# Reading a nanobody interface with ribosomal protein uL23

The starting design is a 119-residue nanobody that sits against its target, large ribosomal subunit protein uL23, mainly through its CDR3 loop.

Target: MTFHPTRVIIKPYVTEKTLLLIEKENKLTFIIRRDATKTQVKNAIERLFNVEVEQVNTYITKYGKKAIVKLKKGYSAEEVGMRLGIF

Starting nanobody: QVQLQESGGGLVQPGGSLRLSCAASGFTFSNYVMSWVRQAPGEGREWVSSINNETGTIYYADSVKGRFTIARDNVKNTLYLLMDSLKSDDTAVYYCARVSFDPGLSLSWGQGTQVTVSS

Structure prediction before any mutation:
């Protein structure tokens, strides 16, 4: 069985800075579809990982659209990152 | 045609042990992070453990750390979960899961294997 709810999220975006966001701020960073909304990103993450999202910020760069996703207290961005293979 | 088939579940008393297996086919097993997740009755899915494909780094949920051991055999395309010191809270259907980014973030899992810990 494959769960693929919206095809909103393309992949994690991993740099030294985004690793610090995971550790220090409970935030994950993704490359997302250009037409993806904050609500679509929130819903996809919550459904894929069974977590609650506190906040989503998006921004468009020359190389793609990015989303920074903060998880609510009680949920660990580090644990989700481990499941994604970031570490 | 990703296929994941879990096995090895059963009924066991508290303090007992079980070994779960997951046979994988239809994809290059060694290229993917593999995980165990579980779902207790009336609950959402809970992540249990992951093993990275490139580094071999292993992670456990706090609830199972020290009691469970994940392993993979890339020759046999099989994922394992060795479960020791089982508690009633470990009762769940256990799923083997693959994380993929092609063609975008997705999770694939099998039909699961039931683990029941009952006195």
């Amino acid at each position: 069985m494959t769960f693929h709810p919206t095809r909103v999220i393309i992949k994690p975006y991993v740099t030294e800075k985004t690793l610090l966001l995971i550790e220090k701020e409970n935030k994950l960073t993704f490359i997302i579809r250009r037409d993806a909304t904050k609500t679509q990103v929130k819903n996809a993450i919550e459904r894929l990982f069974n977590v609650e999202v506190e906040q989503v910020n998006t921004y468009i760069t020359k190389y793609g659209k990015k989303a920074i996703v903060k998880l609510k207290k009680g949920y660990s961005a580090e644990e989700v990152g481990m499941r994604l293979g970031i570490f | 045609q990703v296929q994941l088939q879990e096995s090895g579940g059963g009924l066991v008393q508290p303090g007992g042990s079980l070994r779960l297996s997951c046979a994988a086919s239809g994809f290059t097993f060694s290229n993917y992070v593999m995980s165990w997740v579980r779902q207790a009755p009336g609950e959402g899915r809970e992540w249990v453990s992951s093993i990275n494909n490139e580094t071999g780094t292993i992670y456990y949920a706090d609830s199972v750390k020290g009691r469970f051991t994940i392993a993979r055999d890339n020759v046999k395309n099989t994922l394992y979960l060795l479960m020791d010191s089982l508690k009633s809270d470990d009762t769940a259907v256990y799923y083997c899961a693959r994380v993929s980014f092609d063609p975008g973030l997705s999770l694939s899992w099998g039909q699961g294997t039931q683990v029941t810990v009952s006195s």

Numbering is sequential along each chain, with no antibody scheme, and residues are the nanobody's unless marked as the target's. In CDR3, Phe101, Leu105 and Leu107 cover a largely hydrophobic surface. CDR2 reaches target Met82 and Phe87, while framework residues Arg45, Trp47 and Trp109 add support. All structures and outcomes here come from computational predictions of the interface, not measurements.

## 1. F101L and S108H

Phe101 rests on target Lys11, Pro12 and Leu84, and Ser108 hydrogen-bonds to target Thr2. Is this variant predicted to bind more tightly or more loosely than the start?

Far more loosely, with no reliable placement. Leucine may be a poor replacement for a broad ring, though histidine could share the blame.

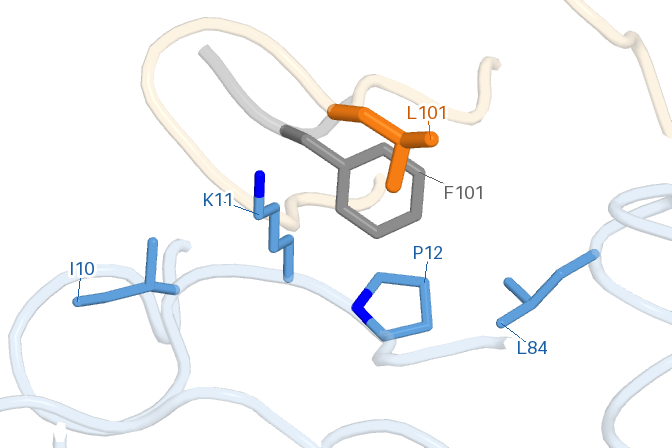
F101L beside target Lys11, Pro12 and Leu84, with the old side chain gray, the new one orange and target residues blue. Each close-up shows one of several predicted models, with close polar atoms joined by dashes; only those that persist from model to model count as bonds in the text.

## 2. N31D and L107I

Asn31 has no steady contact, while Leu107 touches target Leu48 and pairs backbones with target Phe3. How do the substitutions alter predicted recognition?

It improves, and this becomes the working design. Ile107 keeps those contacts and adds target Phe49, while Pro103 now meets target Arg7. Isoleucine's shape may fit better, but N31D could also contribute.

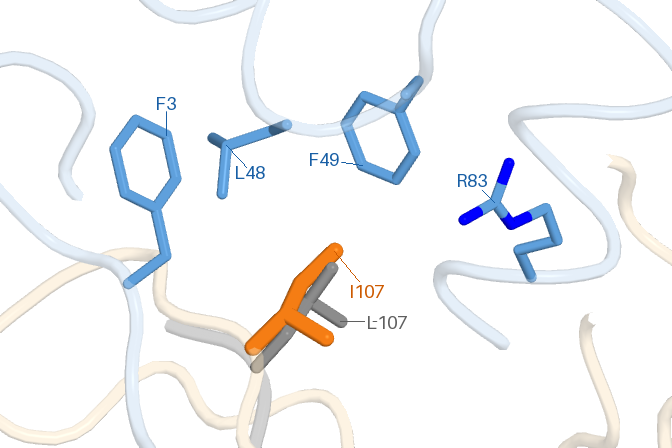
L107I beside target Phe3, Leu48 and Phe49.

## 3. N52S and P103S

Asn52 hydrogen-bonds to the backbone of target Phe87, and Pro103 leans on target Arg7. True or false: with two serines, predicted binding falls below the working design's.

True, it binds less well in the model. Ser52 loses the bond and Ser103 only grazes target His4 and Arg7. New contacts from Trp47 and Tyr59 apparently cannot compensate.

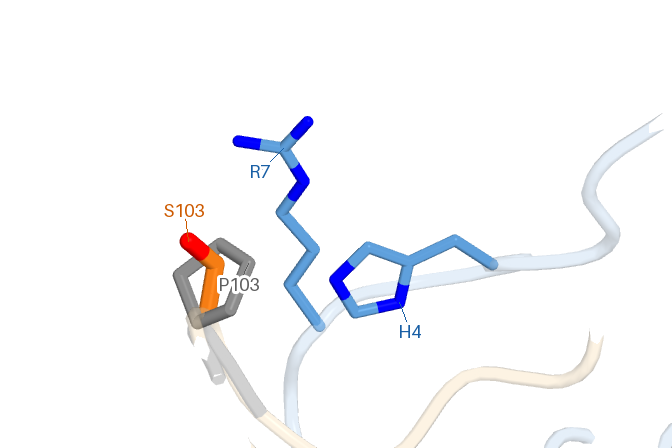
P103S beside target His4 and Arg7.

## 4. L105G and I107T

Leu105 nestles among target Ile9, Leu48, Phe49 and Leu84, with Ile107 alongside. Would this variant be a stronger or weaker candidate?

Much weaker, by prediction, with no dependable binding position. Removing one hydrophobic side chain and making another polar probably strips the interface's core.

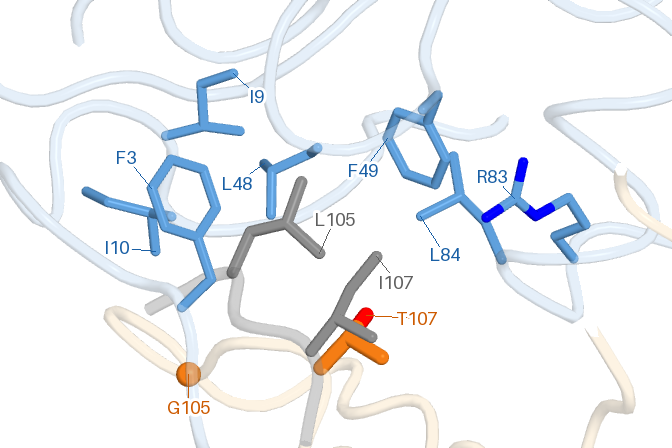
L105G and I107T laid onto the earlier pose, near target Ile9, Leu48, Phe49 and Leu84.

## 5. Y59I and F101I

Tyr59 lies against target Met82, and Phe101 against target Lys11, Pro12 and Leu84. Would one anticipate weaker binding with isoleucine at both positions?

Yes, far weaker binding is predicted, and the arrangement becomes uncertain. Isoleucine is hydrophobic but lacks a flat aromatic face, which either site may need.

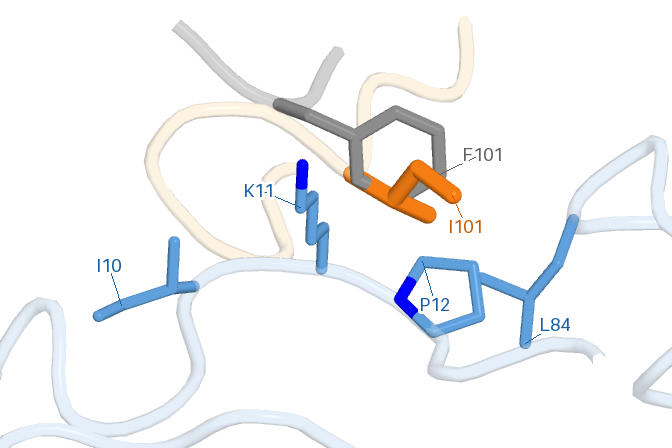
F101I laid onto the earlier pose, near target Lys11, Pro12 and Leu84.

## 6. F101A, P103L and G104D

Phe101 covers the patch around target Pro12, Pro103 meets target Arg7, and Gly104 brushes target Ile9 and Ile10. Is modelled binding tighter or looser after these substitutions?

Far looser, with no convincing complex. Alanine removes the ring, and replacing proline and glycine may also reshape the loop.

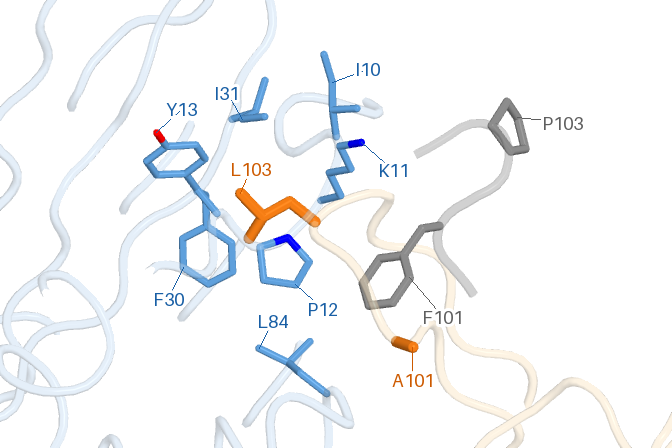
F101A and P103L laid onto the earlier pose, near target Lys11, Pro12 and Leu84.

## 7. N52F, F101I and S108T

Asn52 and Ser108 hydrogen-bond to target Phe87 and Thr2 respectively, while Phe101 occupies its usual patch. How does predicted recognition change?

It worsens sharply, leaving no trustworthy fit. F101I, shared with round 5, is a suspect, but a phenylalanine side chain also cannot make Asn52's bond.

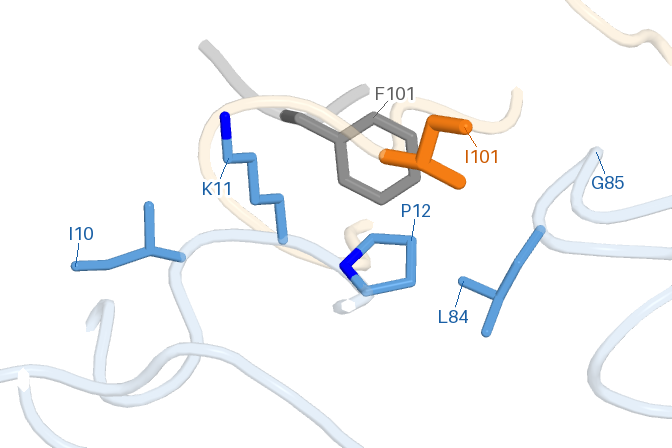
F101I laid onto the earlier pose, near target Lys11, Pro12, Leu84 and Gly85.

## 8. Y59W and F101E

Tyr59 and Phe101 touch the same target helix, at Met82 and Leu84 respectively. True or false: this variant is expected to bind less well than the working design.

True, by a wide margin, and its position is unresolved. Burying glutamate's charge is probably costly, and tryptophan's effect cannot be separated out.

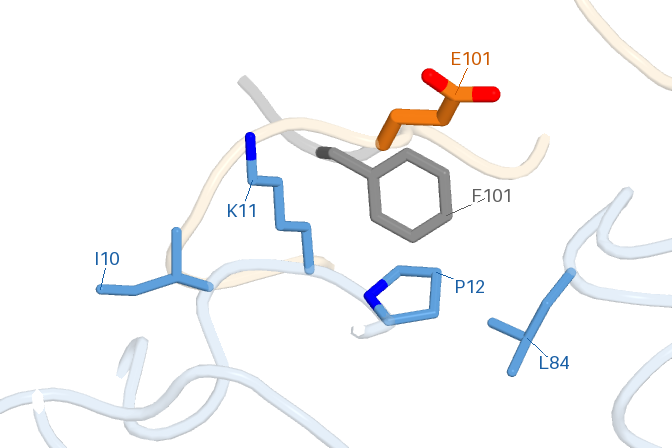
F101E laid onto the earlier pose, near target Lys11, Pro12 and Leu84.

## 9. L105K and S108T

Leu105 fills the hydrophobic site around target Phe49, and Ser108 bonds to target Thr2. Do these substitutions make a stronger or weaker candidate?

Much weaker, the prediction suggests, with no clear binding mode. Threonine retains a hydroxyl, so lysine's charge among nonpolar side chains is the likelier problem.

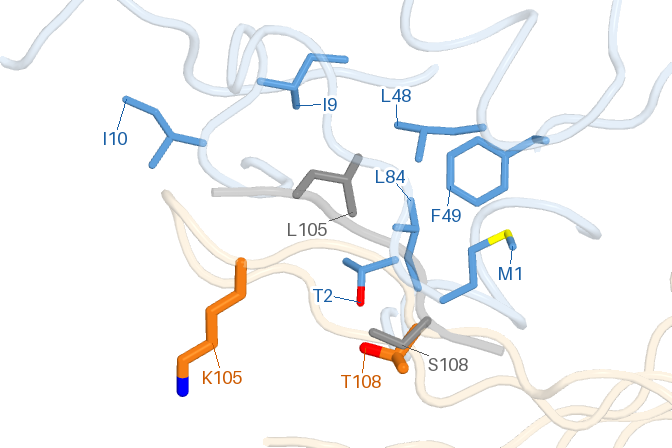
L105K and S108T laid onto the earlier pose, near target Thr2, Ile9 and Phe49.

## 10. Y59V, P103Y and S106L

Tyr59, Pro103 and Ser106 contact target Met82, Arg7 and His4 respectively. Would one anticipate a loss of binding?

Yes, a large loss is predicted, without a reliable structure to explain it. Valine may fall short of target Met82, or the bulkier loop residues may crowd the interface.

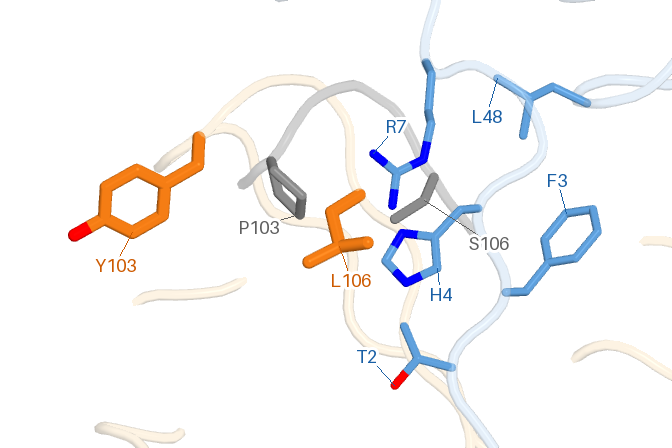
S106L and P103Y near target Phe3, His4 and Arg7.

## 11. S50L and Y59V

Ser50 skims target Met82 and Arg83, and Tyr59 rests on that same methionine. Is the variant a tighter or looser binder in the model?

Far looser, with no settled placement. Y59V again accompanies a steep drop, hinting that the ring matters, although leucine may simply lack room.

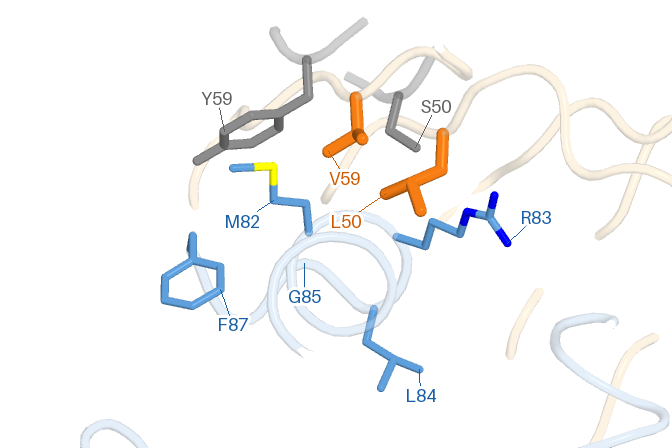
S50L and Y59V near target Met82, Arg83 and Phe87.

## 12. V33P, S106A and I107R

Val33 lightly contacts target Met82, Arg83 and Gly85, Ser106 meets target His4, and Ile107 sits on target Leu48 and Phe49. What happens to predicted recognition?

It worsens greatly, and no credible fit emerges. Arginine probably suits the hydrophobic patch poorly, while proline could distort CDR1.

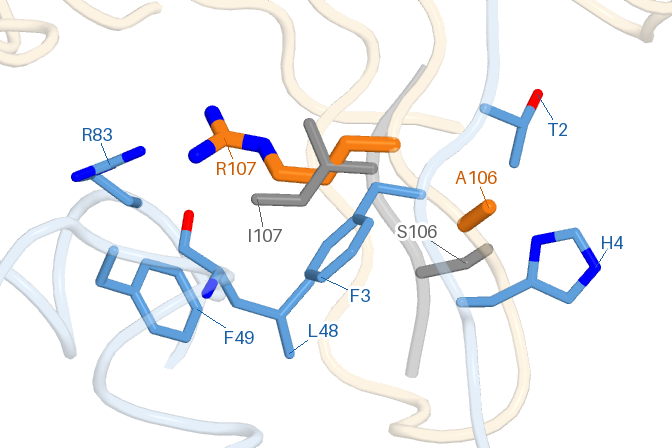
I107R and S106A laid onto the earlier pose, near target His4, Leu48 and Phe49.

## 13. N52L and Y59R

Asn52 bonds to the backbone of target Phe87, and Tyr59 covers target Met82. True or false: replacing both weakens predicted binding.

True, and severely, leaving the orientation uncertain. CDR3 is unchanged, so CDR2 appears to provide substantial support.

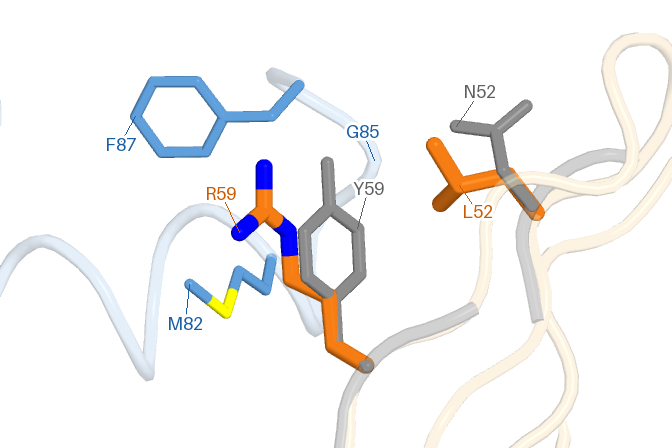
Y59R and N52L laid onto the earlier pose, near target Met82, Gly85 and Phe87.

## 14. N53H, F101Y and P103D

Asn53 has no lasting contact, Phe101 lies on target Lys11, Pro12 and Leu84, and Pro103 touches target Arg7. Would this be a stronger or weaker candidate?

Stronger, by prediction, and all three substitutions join the working design. Tyr101 keeps the ring's contacts and hydrogen-bonds to the backbone of target Leu84. Asp103 forms a salt bridge with target Arg7, and Asn52 gains a bond to the backbone of target Gly85. His53 makes no steady contact, so the added polar interactions plausibly explain the gain.

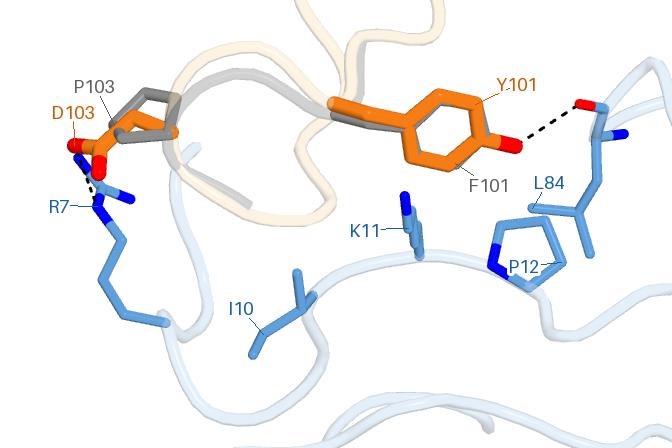
F101Y and P103D beside target Arg7, Pro12 and Leu84.

## 15. G104F and L105Y

Gly104 grazes target Ile9 and Ile10, and Leu105 now pairs backbones with both while filling its hydrophobic site. Would one anticipate weaker binding with two aromatic residues here?

Yes, much weaker binding is expected, with no dependable arrangement. One or both rings may be too large where the backbones run so close.

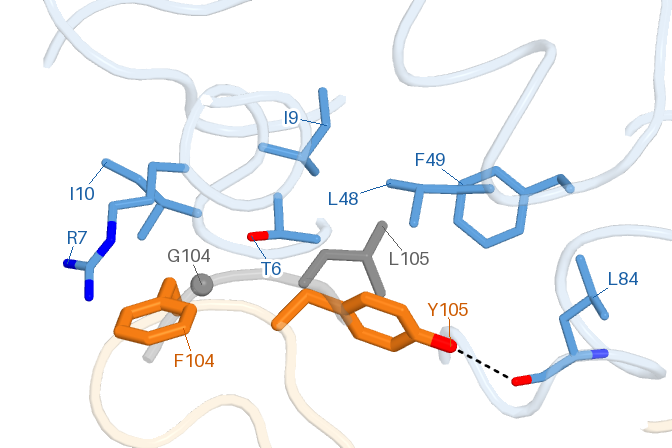
L105Y and G104F near target Ile9, Ile10, Leu48 and Phe49.

## 16. E54I, L105I and I107L

Glu54 has no steady partner, Leu105 contacts target Ile9, Leu48, Phe49 and Leu84, and Ile107 currently rests on target Leu48. Is predicted binding tighter or looser?

Far looser. Ile105 trades target Phe49 and Leu84 for target Lys11 and Phe30, and loses the backbone bond to target Ile10. Asn52 also loses its bond to target Phe87. Contacts at positions 54 and 107 are unchanged, which points to the altered branching at 105 as the likeliest cause.

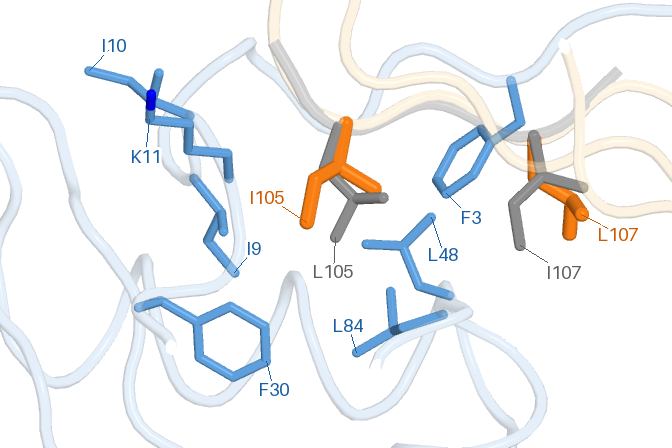
L105I and I107L beside target Ile9, Lys11, Phe30 and Leu48.

## 17. Y59F and Y101F

Tyr59 now touches target Met82 and Phe87, and Tyr101 bonds to the backbone of target Leu84. How does removing both hydroxyls alter predicted recognition?

It is about the same, so the working design keeps its tyrosines. Both rings hold their contacts, though the hydrogen bond disappears. The rings therefore seem to matter more than the hydroxyls, and round 14's gain may owe more to its other substitutions.

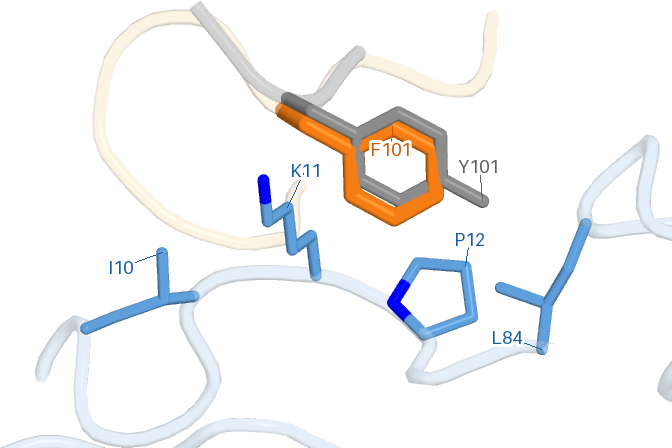
Y101F beside target Lys11, Pro12 and Leu84.

## 18. I58R and I107V

Ile58 makes no regular contact, while Ile107 touches target Leu48 and pairs backbones with target Phe3. True or false: this variant is predicted to bind less well.

False; predicted binding improves, and both substitutions are kept. Val107 still touches target Leu48 but loses the backbone bond, Arg58 finds no steady partner, and Asn52 loses its bond to target Gly85. These contacts do not explain the gain.

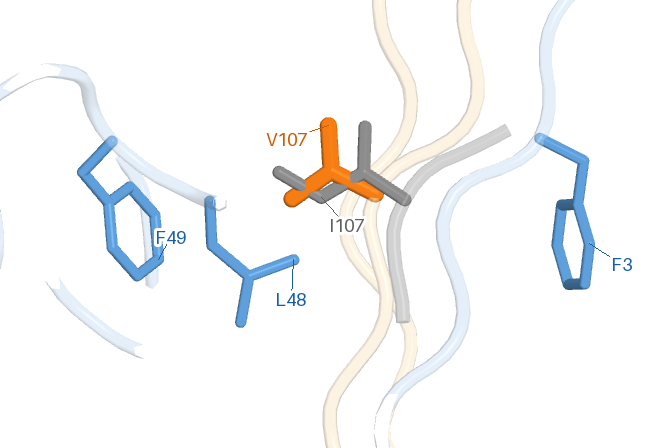
I107V beside target Phe3, Leu48 and Phe49.

## What uL23 wants from a binder

The round 18 variant is the best overall, with far better predicted binding than the start. It carries N31D, N53H, I58R, F101Y, P103D and L107V.

Final nanobody: QVQLQESGGGLVQPGGSLRLSCAASGFTFSDYVMSWVRQAPGEGREWVSSINHETGTRYYADSVKGRFTIARDNVKNTLYLLMDSLKSDDTAVYYCARVSYDDGLSVSWGQGTQVTVSS

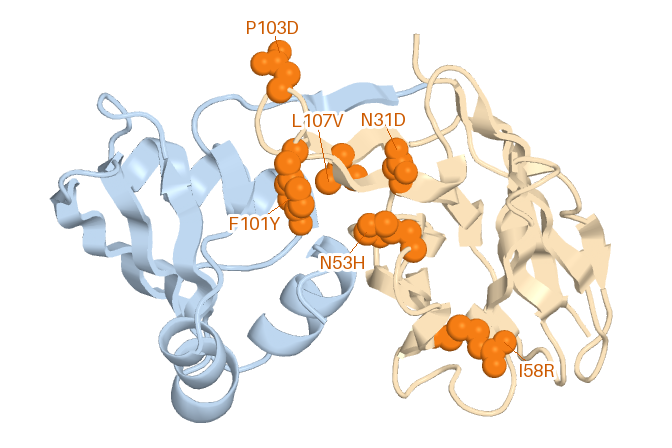
The final complex, with the target pale blue, the nanobody pale orange and side chains that differ from the start as orange spheres.

Every round combines substitutions, so single-position preferences are inferences. The predictions favor a hydrophobic CDR3 core: leucine at 105 among target Ile9, Leu48, Phe49 and Leu84, phenylalanine or tyrosine at 101 over target Lys11, Pro12 and Leu84, and a compact nonpolar residue such as valine or isoleucine at 107 against target Leu48.

Around that core, they favor aspartate at 103 facing target Arg7, asparagine at 52 bonding to the backbone of target Phe87, and tyrosine or phenylalanine at 59 on target Met82. They disfavor variants that put charge into the hydrophobic sites, remove the rings at 59 or 101, or change the size or branching of Leu105.